# Reading a minibinder interface on malonate decarboxylase acyl carrier protein

The starting design is an 82-residue minibinder that rests two helices against a helix and nearby loops of its target, the malonate decarboxylase acyl carrier protein from Pseudomonadota. Two binder strands reach across to the target's sheet. All structures and binding effects here are computed estimates that only experiments could confirm.

Target sequence: METLSFEFPAGQPPKGRALVGVVGSGDLEVLLEPGSPGKLSIQVVTSVNGASLRWKHLFERMFDGQTPPALSIDIHDFGATPGVVRLRLEQGFEEIGHD

Starting design: QNANEIRTRTDKNGDPVVTIHSAAVQRIILPLSAILDAGKDHRKENEALLKKLEADAKKLSPAQKRDAEQTIRIAKRLLRER

Structure prediction before any mutation:
Amino acid sequence: METLSFEFPAGQPPKGRALVGVVGSGDLEVLLEPGSPGKLSIQVVTSVNGASLRWKHLFERMFDGQTPPALSIDIHDFGATPGVVRLRLEQGFEEIGHD
Amino acid sequence: QNANEIRTRTDKNGDPVVTIHSAAVQRIILPLSAILDAGKDHRKENEALLKKLEADAKKLSPAQKRDAEQTIRIAKRLLRER
Repeated sequence: METLSFEFPAGQPPKGRALVGVVGSGDLEVLLEPGSPGKLSIQVVTSVNGASLRWKHLFERMFDGQTPPALSIDIHDFGATPGVVRLRLEQGFEEIGHD
Repeated sequence: QNANEIRTRTDKNGDPVVTIHSAAVQRIILPLSAILDAGKDHRKENEALLKKLEADAKKLSPAQKRDAEQTIRIAKRLLRER
């Protein structure tokens, strides 16, 4: 198990929280909670060792040049591909936007 | 077979969280990831699979259906943006 941490610039925190994802191989659980204004914090707990650059590049592609909500995101990864990670994060952002 | 499984676990701060564990939902999400990874090279196969997944999602319980339909809608959006 590895624990990875990433930070990105962000806007204002939302009022709500969201939990998305499924426990199972090839998926991930994502908890999104309001964070400190101006900062998006991401913690990844993954069973796949040595993948930190892959996670970094995925998040850079999603968040560089963007102003996401200020969130604290906790990810428990069960071997998800980048496509599944993107799907669950976008789902989480949608759920927060509706509350 | 398509029953919702709801699991409660504790996050790192000791707060309770609720997750859904369902093999039926995984049958939607895993093929969606393959579609996103394949991209434009398999457009017709991807469109046929998306229609099948939409039909399969309609057969799920209300909570599973909502999750599956949302992920399918998001996948379609991401494919259009490529």

Target residues are always labelled as such, and all others belong to the binder. Helix 1 brings Ile29, Leu32 and Leu36 against target Leu87, helix 3 faces target Glu90, Gln91 and Glu94, and the strands meet target Leu19 and Glu29. Each trial alters the current lead, initially the starting design.

## The polar face of helix 3

Q: Arg73 in helix 3 forms a salt bridge with target Glu94. On a budget reserved for improved binders, does Arg73Asn qualify?

A: It doesn't; predicted binding goes down. The variant has no reliable placement on the target, but short, neutral asparagine probably cannot replace the charge pair.

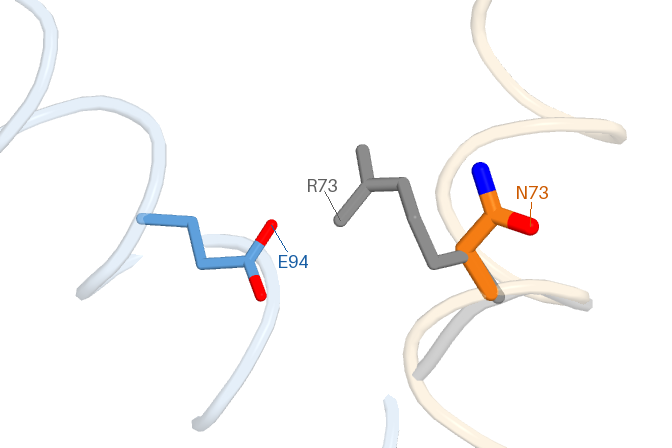
Arg73Asn beside target Glu94, with the old side chain gray, the new one orange and target residues blue. Here and below, any dashes link polar atoms that lie close in one sampled model; some don't hold up in repeat predictions, and the text doesn't count them.

Q: Asp11 in strand 1 lies near the like-charged target Glu33, and Leu78 in helix 3 rests against target Arg86. Is Asp11Asn with Leu78Tyr expected to enhance or reduce affinity?

A: It is expected to reduce it, and the new contacts are uncertain. Removing a repulsion should help in principle, which casts suspicion on the bulky tyrosine, but neither change is tested alone.

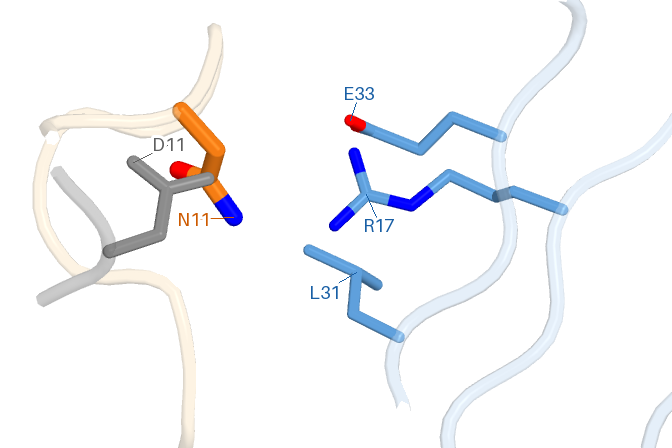
Asp11Asn, overlaid on the earlier design's pose, with target Arg17, Leu31 and Glu33.

Q: Gln70 in helix 3 hydrogen-bonds to target Gln91 and Glu94. Does Gln70Arg leave binding unchanged?

A: No, computed binding falls, and no dependable bound structure emerges. Arginine could pair with glutamate, but it is longer and its side chain cannot accept hydrogen bonds, so glutamine may fit better.

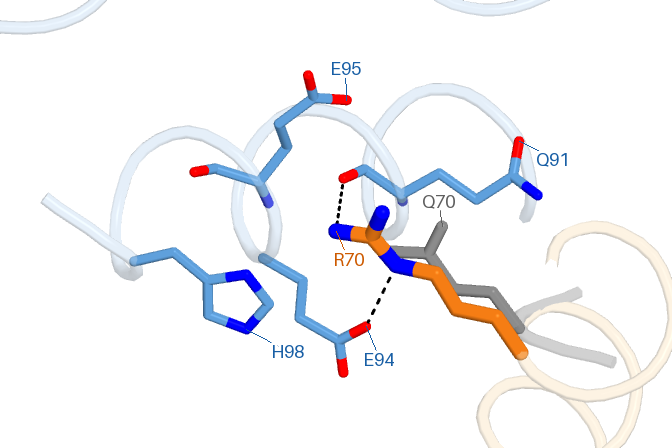
Gln70Arg with target Gln91, Glu94, Glu95 and His98.

Q: Leu30 in helix 1 contacts target Gly26, while Arg77 in helix 3 forms a salt bridge with target Glu90. Is Leu30Pro with Arg77Gln harmful or helpful?

A: Very harmful, by prediction, with no trustworthy placement. Proline may distort the helix and glutamine gives up the charge, but their effects cannot be separated.

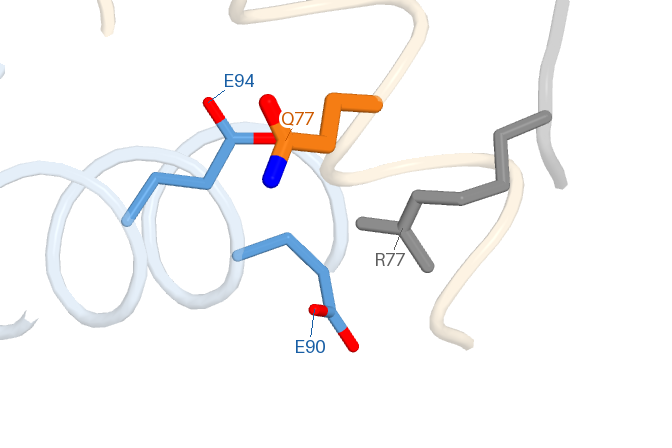
Arg77Gln, overlaid on the earlier design's pose, with target Glu90 and Glu94.

Q: Arg77His alters only that partner of target Glu90. Would swapping the current lead for this variant improve it?

A: No, it is a predicted setback. Its contacts are unresolved, but histidine is shorter and mostly uncharged, so it probably loses the salt bridge.

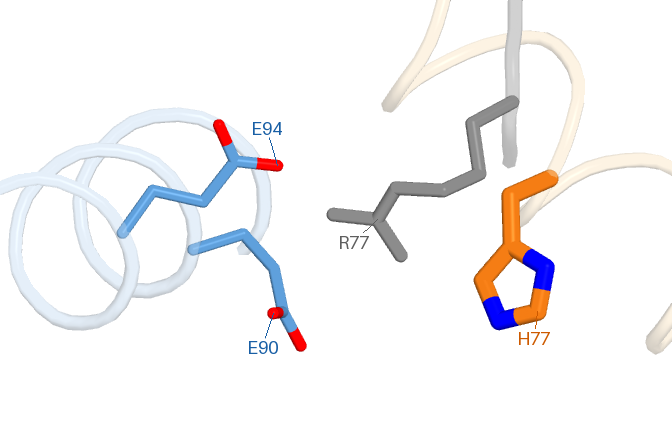
Arg77His with target Glu90 and Glu94.

## Around target Val84 and Leu87

Q: Ser33 in helix 1 sits against target Val84, and Ala75 in helix 3 grazes target Leu87. Does Ser33Trp with Ala75Trp earn a place in a budget for better binders?

A: It doesn't; predicted binding drops sharply, and the variant finds no convincing position. One or both large rings may crowd the helices apart.

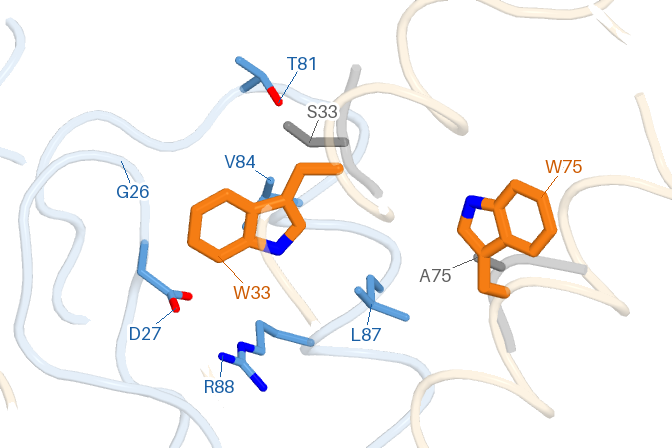
Ser33Trp and Ala75Trp with target residues including Thr81, Val84 and Leu87.

Q: Ile29 in helix 1 lies against target Leu87 and Arg88. Should we expect Ile29Gln to raise or lower affinity?

A: It is expected to lower it. The bound arrangement is uncertain, but a polar amide is probably a poor cover for leucine and the hydrocarbon stem of arginine.

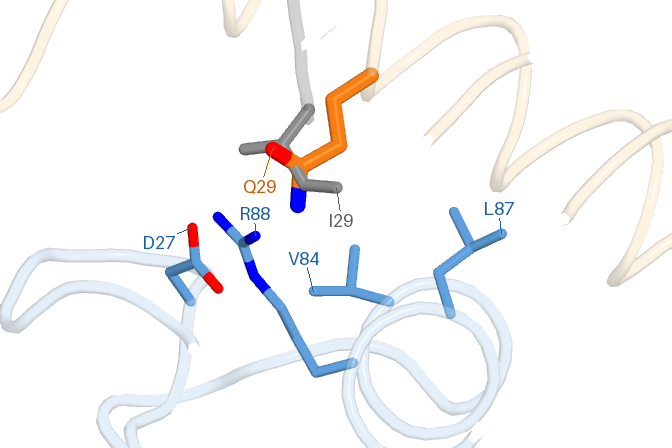
Ile29Gln with target Asp27, Val84, Leu87 and Arg88.

Q: Ser33Gly removes the helix 1 side chain that meets target Val84. Does binding stay the same?

A: No, predicted binding rises greatly, and this variant becomes the current lead. Gly33 lightly brushes target Thr81, Gly83, Val84 and Leu87. Elsewhere, target Arg17 gains a salt bridge with Asp11 and a contact with Val17, and Gln26 moves its hydrogen bond from the backbone of target Ser25 to target Asp27. Leu36 loses contact with target Leu87, and Asp67 loses its salt bridge with target Arg88. Although glycine usually destabilizes helices, here it probably lets the binder settle closer.

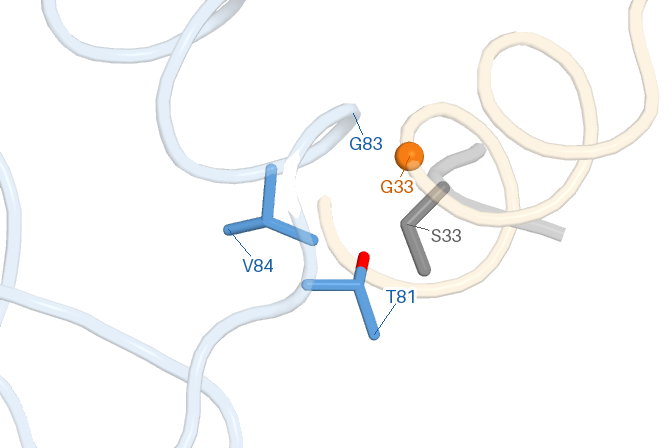
Ser33Gly with target Thr81, Gly83 and Val84.

## The strands and the neighbouring helical contacts

Q: The backbone of Pro16 in strand 2 hydrogen-bonds to target Arg17. Does Pro16Trp help or harm?

A: Apparently neither, in the prediction, so the lead stays. Trp16 finds no lasting partner, and the hydrogen bonds from Thr19 to target Leu19 and Gln26 to target Asp27 disappear. New contacts of Gln26 with target Val22 and Leu30 with target Gly26 may compensate.

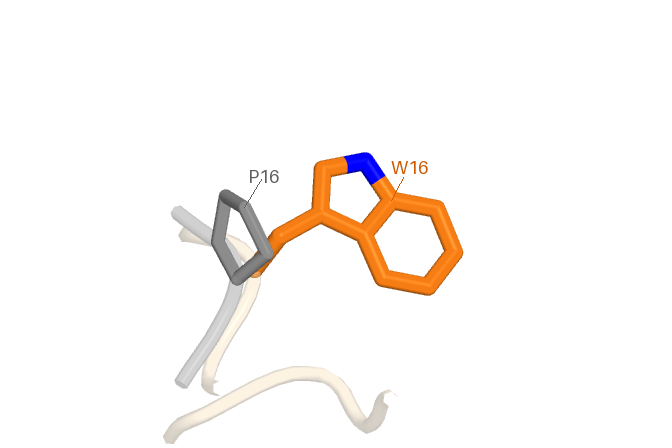
Pro16Trp, with the old binder overlaid on the new pose and no target residue near enough to draw.

Q: His21 in strand 2 contacts target Val22, and Asp37 in helix 1 hydrogen-bonds to target Thr81 and the backbone of target Gly83. Would adopting His21Arg with Asp37Glu improve the lead?

A: No, it is a predicted sideways move and is not kept. Arg21 only skims target Val23. Glu37 keeps the backbone bond and touches target Pro82, but loses the bond to target Thr81. Gains elsewhere, including a restored salt bridge between Asp67 and target Arg88, may offset the losses.

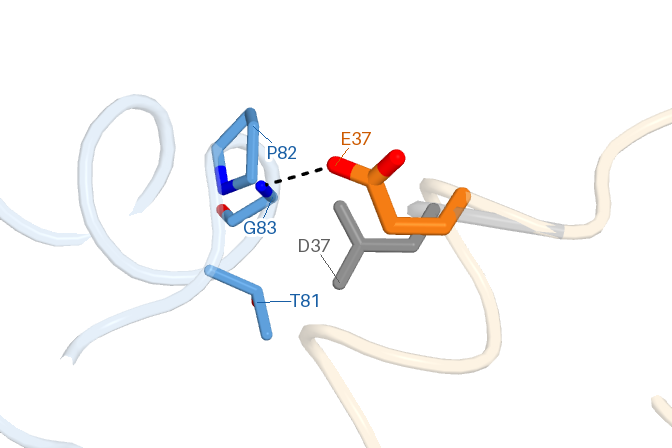
Asp37Glu with target Thr81, Pro82 and Gly83.

Q: Thr71 in helix 3 makes glancing contact with target Leu87 and Gln91. If only improvements are worth paying for, does Thr71Gly qualify?

A: It qualifies; predicted binding goes up, and the change joins Ser33Gly in the lead. Gly71 just reaches target Leu87, and Arg7 gains contact with target Val22. Asp67 loses its hydrogen bond to target Gln91, while Arg82 no longer sits near the like-charged target Arg86. Removing the branched side chain may let helix 3 seat more comfortably.

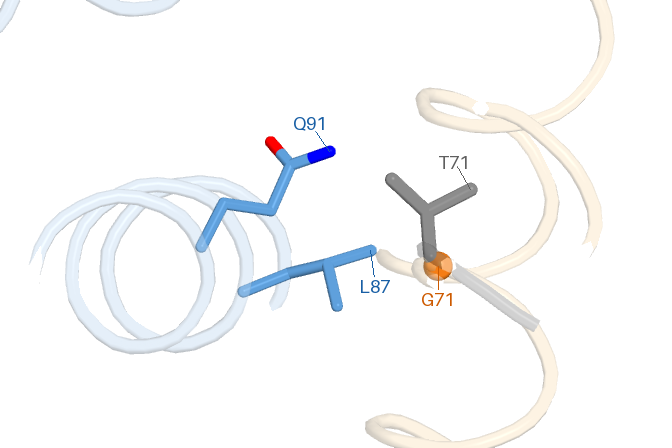
Thr71Gly with target Leu87 and Gln91.

Q: Thr19 in strand 2 touches target Leu19 and hydrogen-bonds to its backbone, while Leu32 in helix 1 meets target Leu87. Is Thr19Tyr with Leu32Val expected to strengthen or weaken binding?

A: It is expected to weaken it. Both contacts with the target leucines survive, but Tyr19 trades the backbone bond for one to target Glu29. Arg7 parts from target Val22, and Val17 from target Leu31. Tyrosine may displace the strands, though the shorter valine could also contribute.

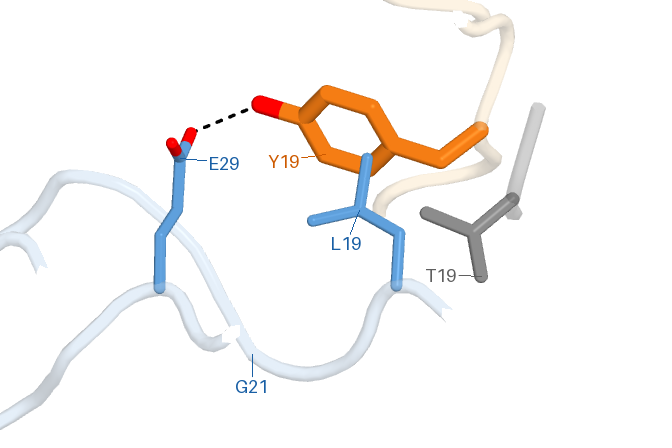
Thr19Tyr with target Leu19, Gly21 and Glu29.

## The rim and centre of the helical interface

Q: Neither Lys65 in helix 3 nor Arg82 at the chain's end holds a persistent target contact in the current lead. Does Lys65Arg with Arg82Gln leave binding unchanged?

A: No, computed binding goes up, and both changes are carried forward. Neither new residue steadily engages the target, so the contacts do not explain the gain, and neither change can take sole credit.

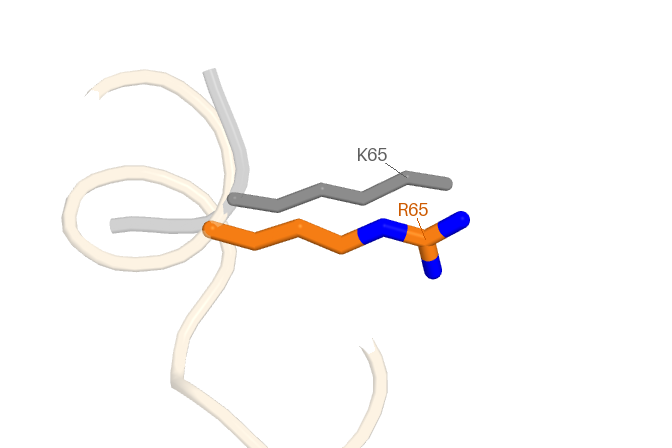
Lys65Arg, with no target residue close enough to show.

Q: Asp37 still hydrogen-bonds to target Thr81 and the backbone of target Gly83. Is Asp37Glu alone harmful or helpful?

A: Harmful, according to the prediction. Glu37 leans on target Thr81 and Pro82 but again keeps only the backbone bond, suggesting that it is too long to make both. Its earlier neutral showing may reflect the accompanying His21Arg or the different lead.

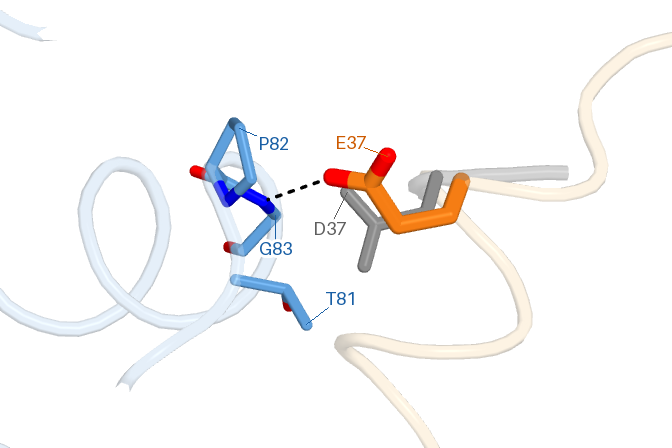
Asp37Glu beside target Thr81, Pro82 and Gly83.

Q: Ile74 in helix 3 nestles among target Leu87, Glu90, Gln91 and Glu94. Would switching to Ile74Arg improve the lead?

A: No, it is a large predicted setback. Arg74 forms salt bridges with both glutamates but loses target Leu87 and Gln91. The bridges from Arg73 to target Glu94 and Arg9 to target Asp74 also vanish. Arginine probably sacrifices hydrophobic packing while competing for charges that already have partners.

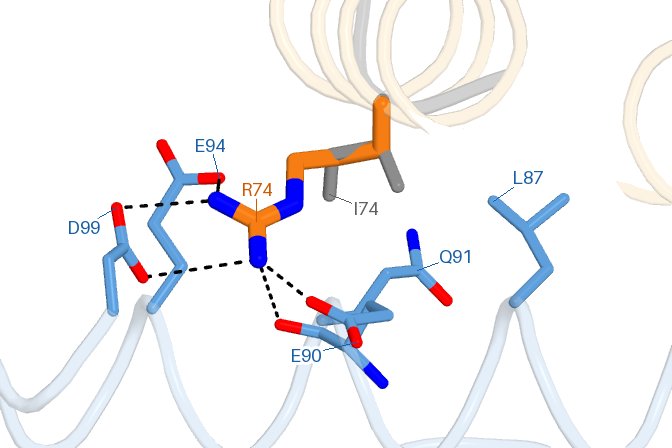
Ile74Arg with target Leu87, Glu90, Gln91, Glu94 and Asp99.

Q: Asp67 in helix 3 now only grazes target Gln91. Does Asp67Ser merit a share of a budget limited to gains?

A: It doesn't; predicted binding is about flat, and the lead stays. Ser67 has no stable target contact, suggesting that this position contributes little in the current lead.

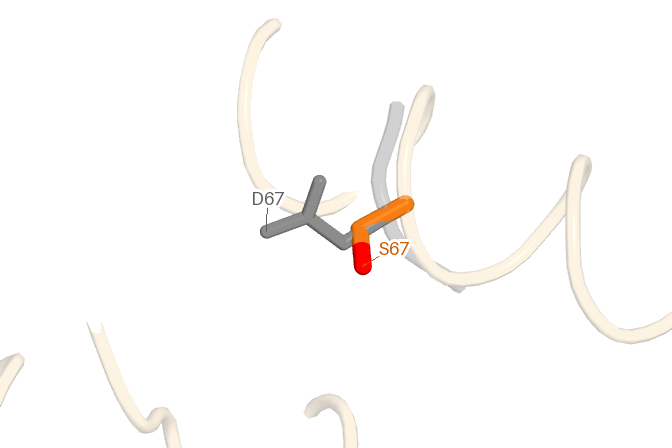
Asp67Ser, with no target residue near enough to appear.

## What this target wants

The best design overall carries Ser33Gly, Lys65Arg, Thr71Gly and Arg82Gln. It is predicted to bind far better than the start, through a confidently modelled interface.

Final design: QNANEIRTRTDKNGDPVVTIHSAAVQRIILPLGAILDAGKDHRKENEALLKKLEADAKKLSPAQRRDAEQGIRIAKRLLREQ

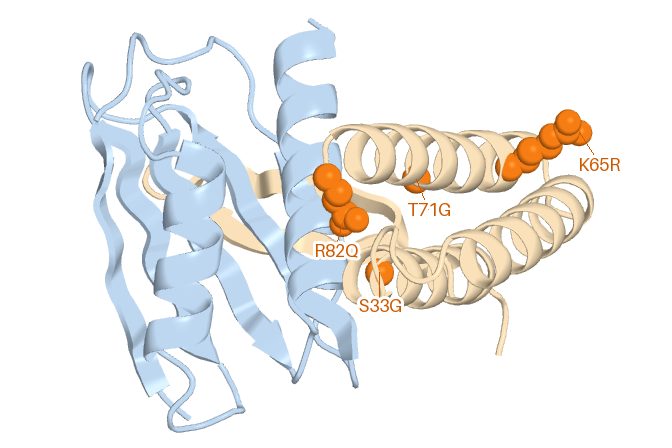
The final complex, with the target pale blue, the binder pale orange and side chains that differ from the start as orange spheres.

The predictions favor a hydrophobic centre, with Ile29, Leu32 and Ile74 covering target Leu87, and glycine at binder positions 33 and 71, where the helices seem to need room. Around this centre, they favor Arg73 and Arg77 opposite target Glu94 and Glu90, glutamine at binder position 70, and the short Asp37 beside target Thr81 and Gly83. On the sheet, the favored design pairs Arg9 with target Glu29 and Asp74, Asp11 with target Arg17, and Thr19 with the backbone of target Leu19. Arg65 and Gln82 are supported only as a pair.

The predictions discourage polar or charged replacements in the hydrophobic centre, even ones that add salt bridges, and shorter neutral substitutes for Arg73 or Arg77. Large aromatics at tight contacts and proline within helix 1 also look unfavorable, though that evidence comes only from combined changes.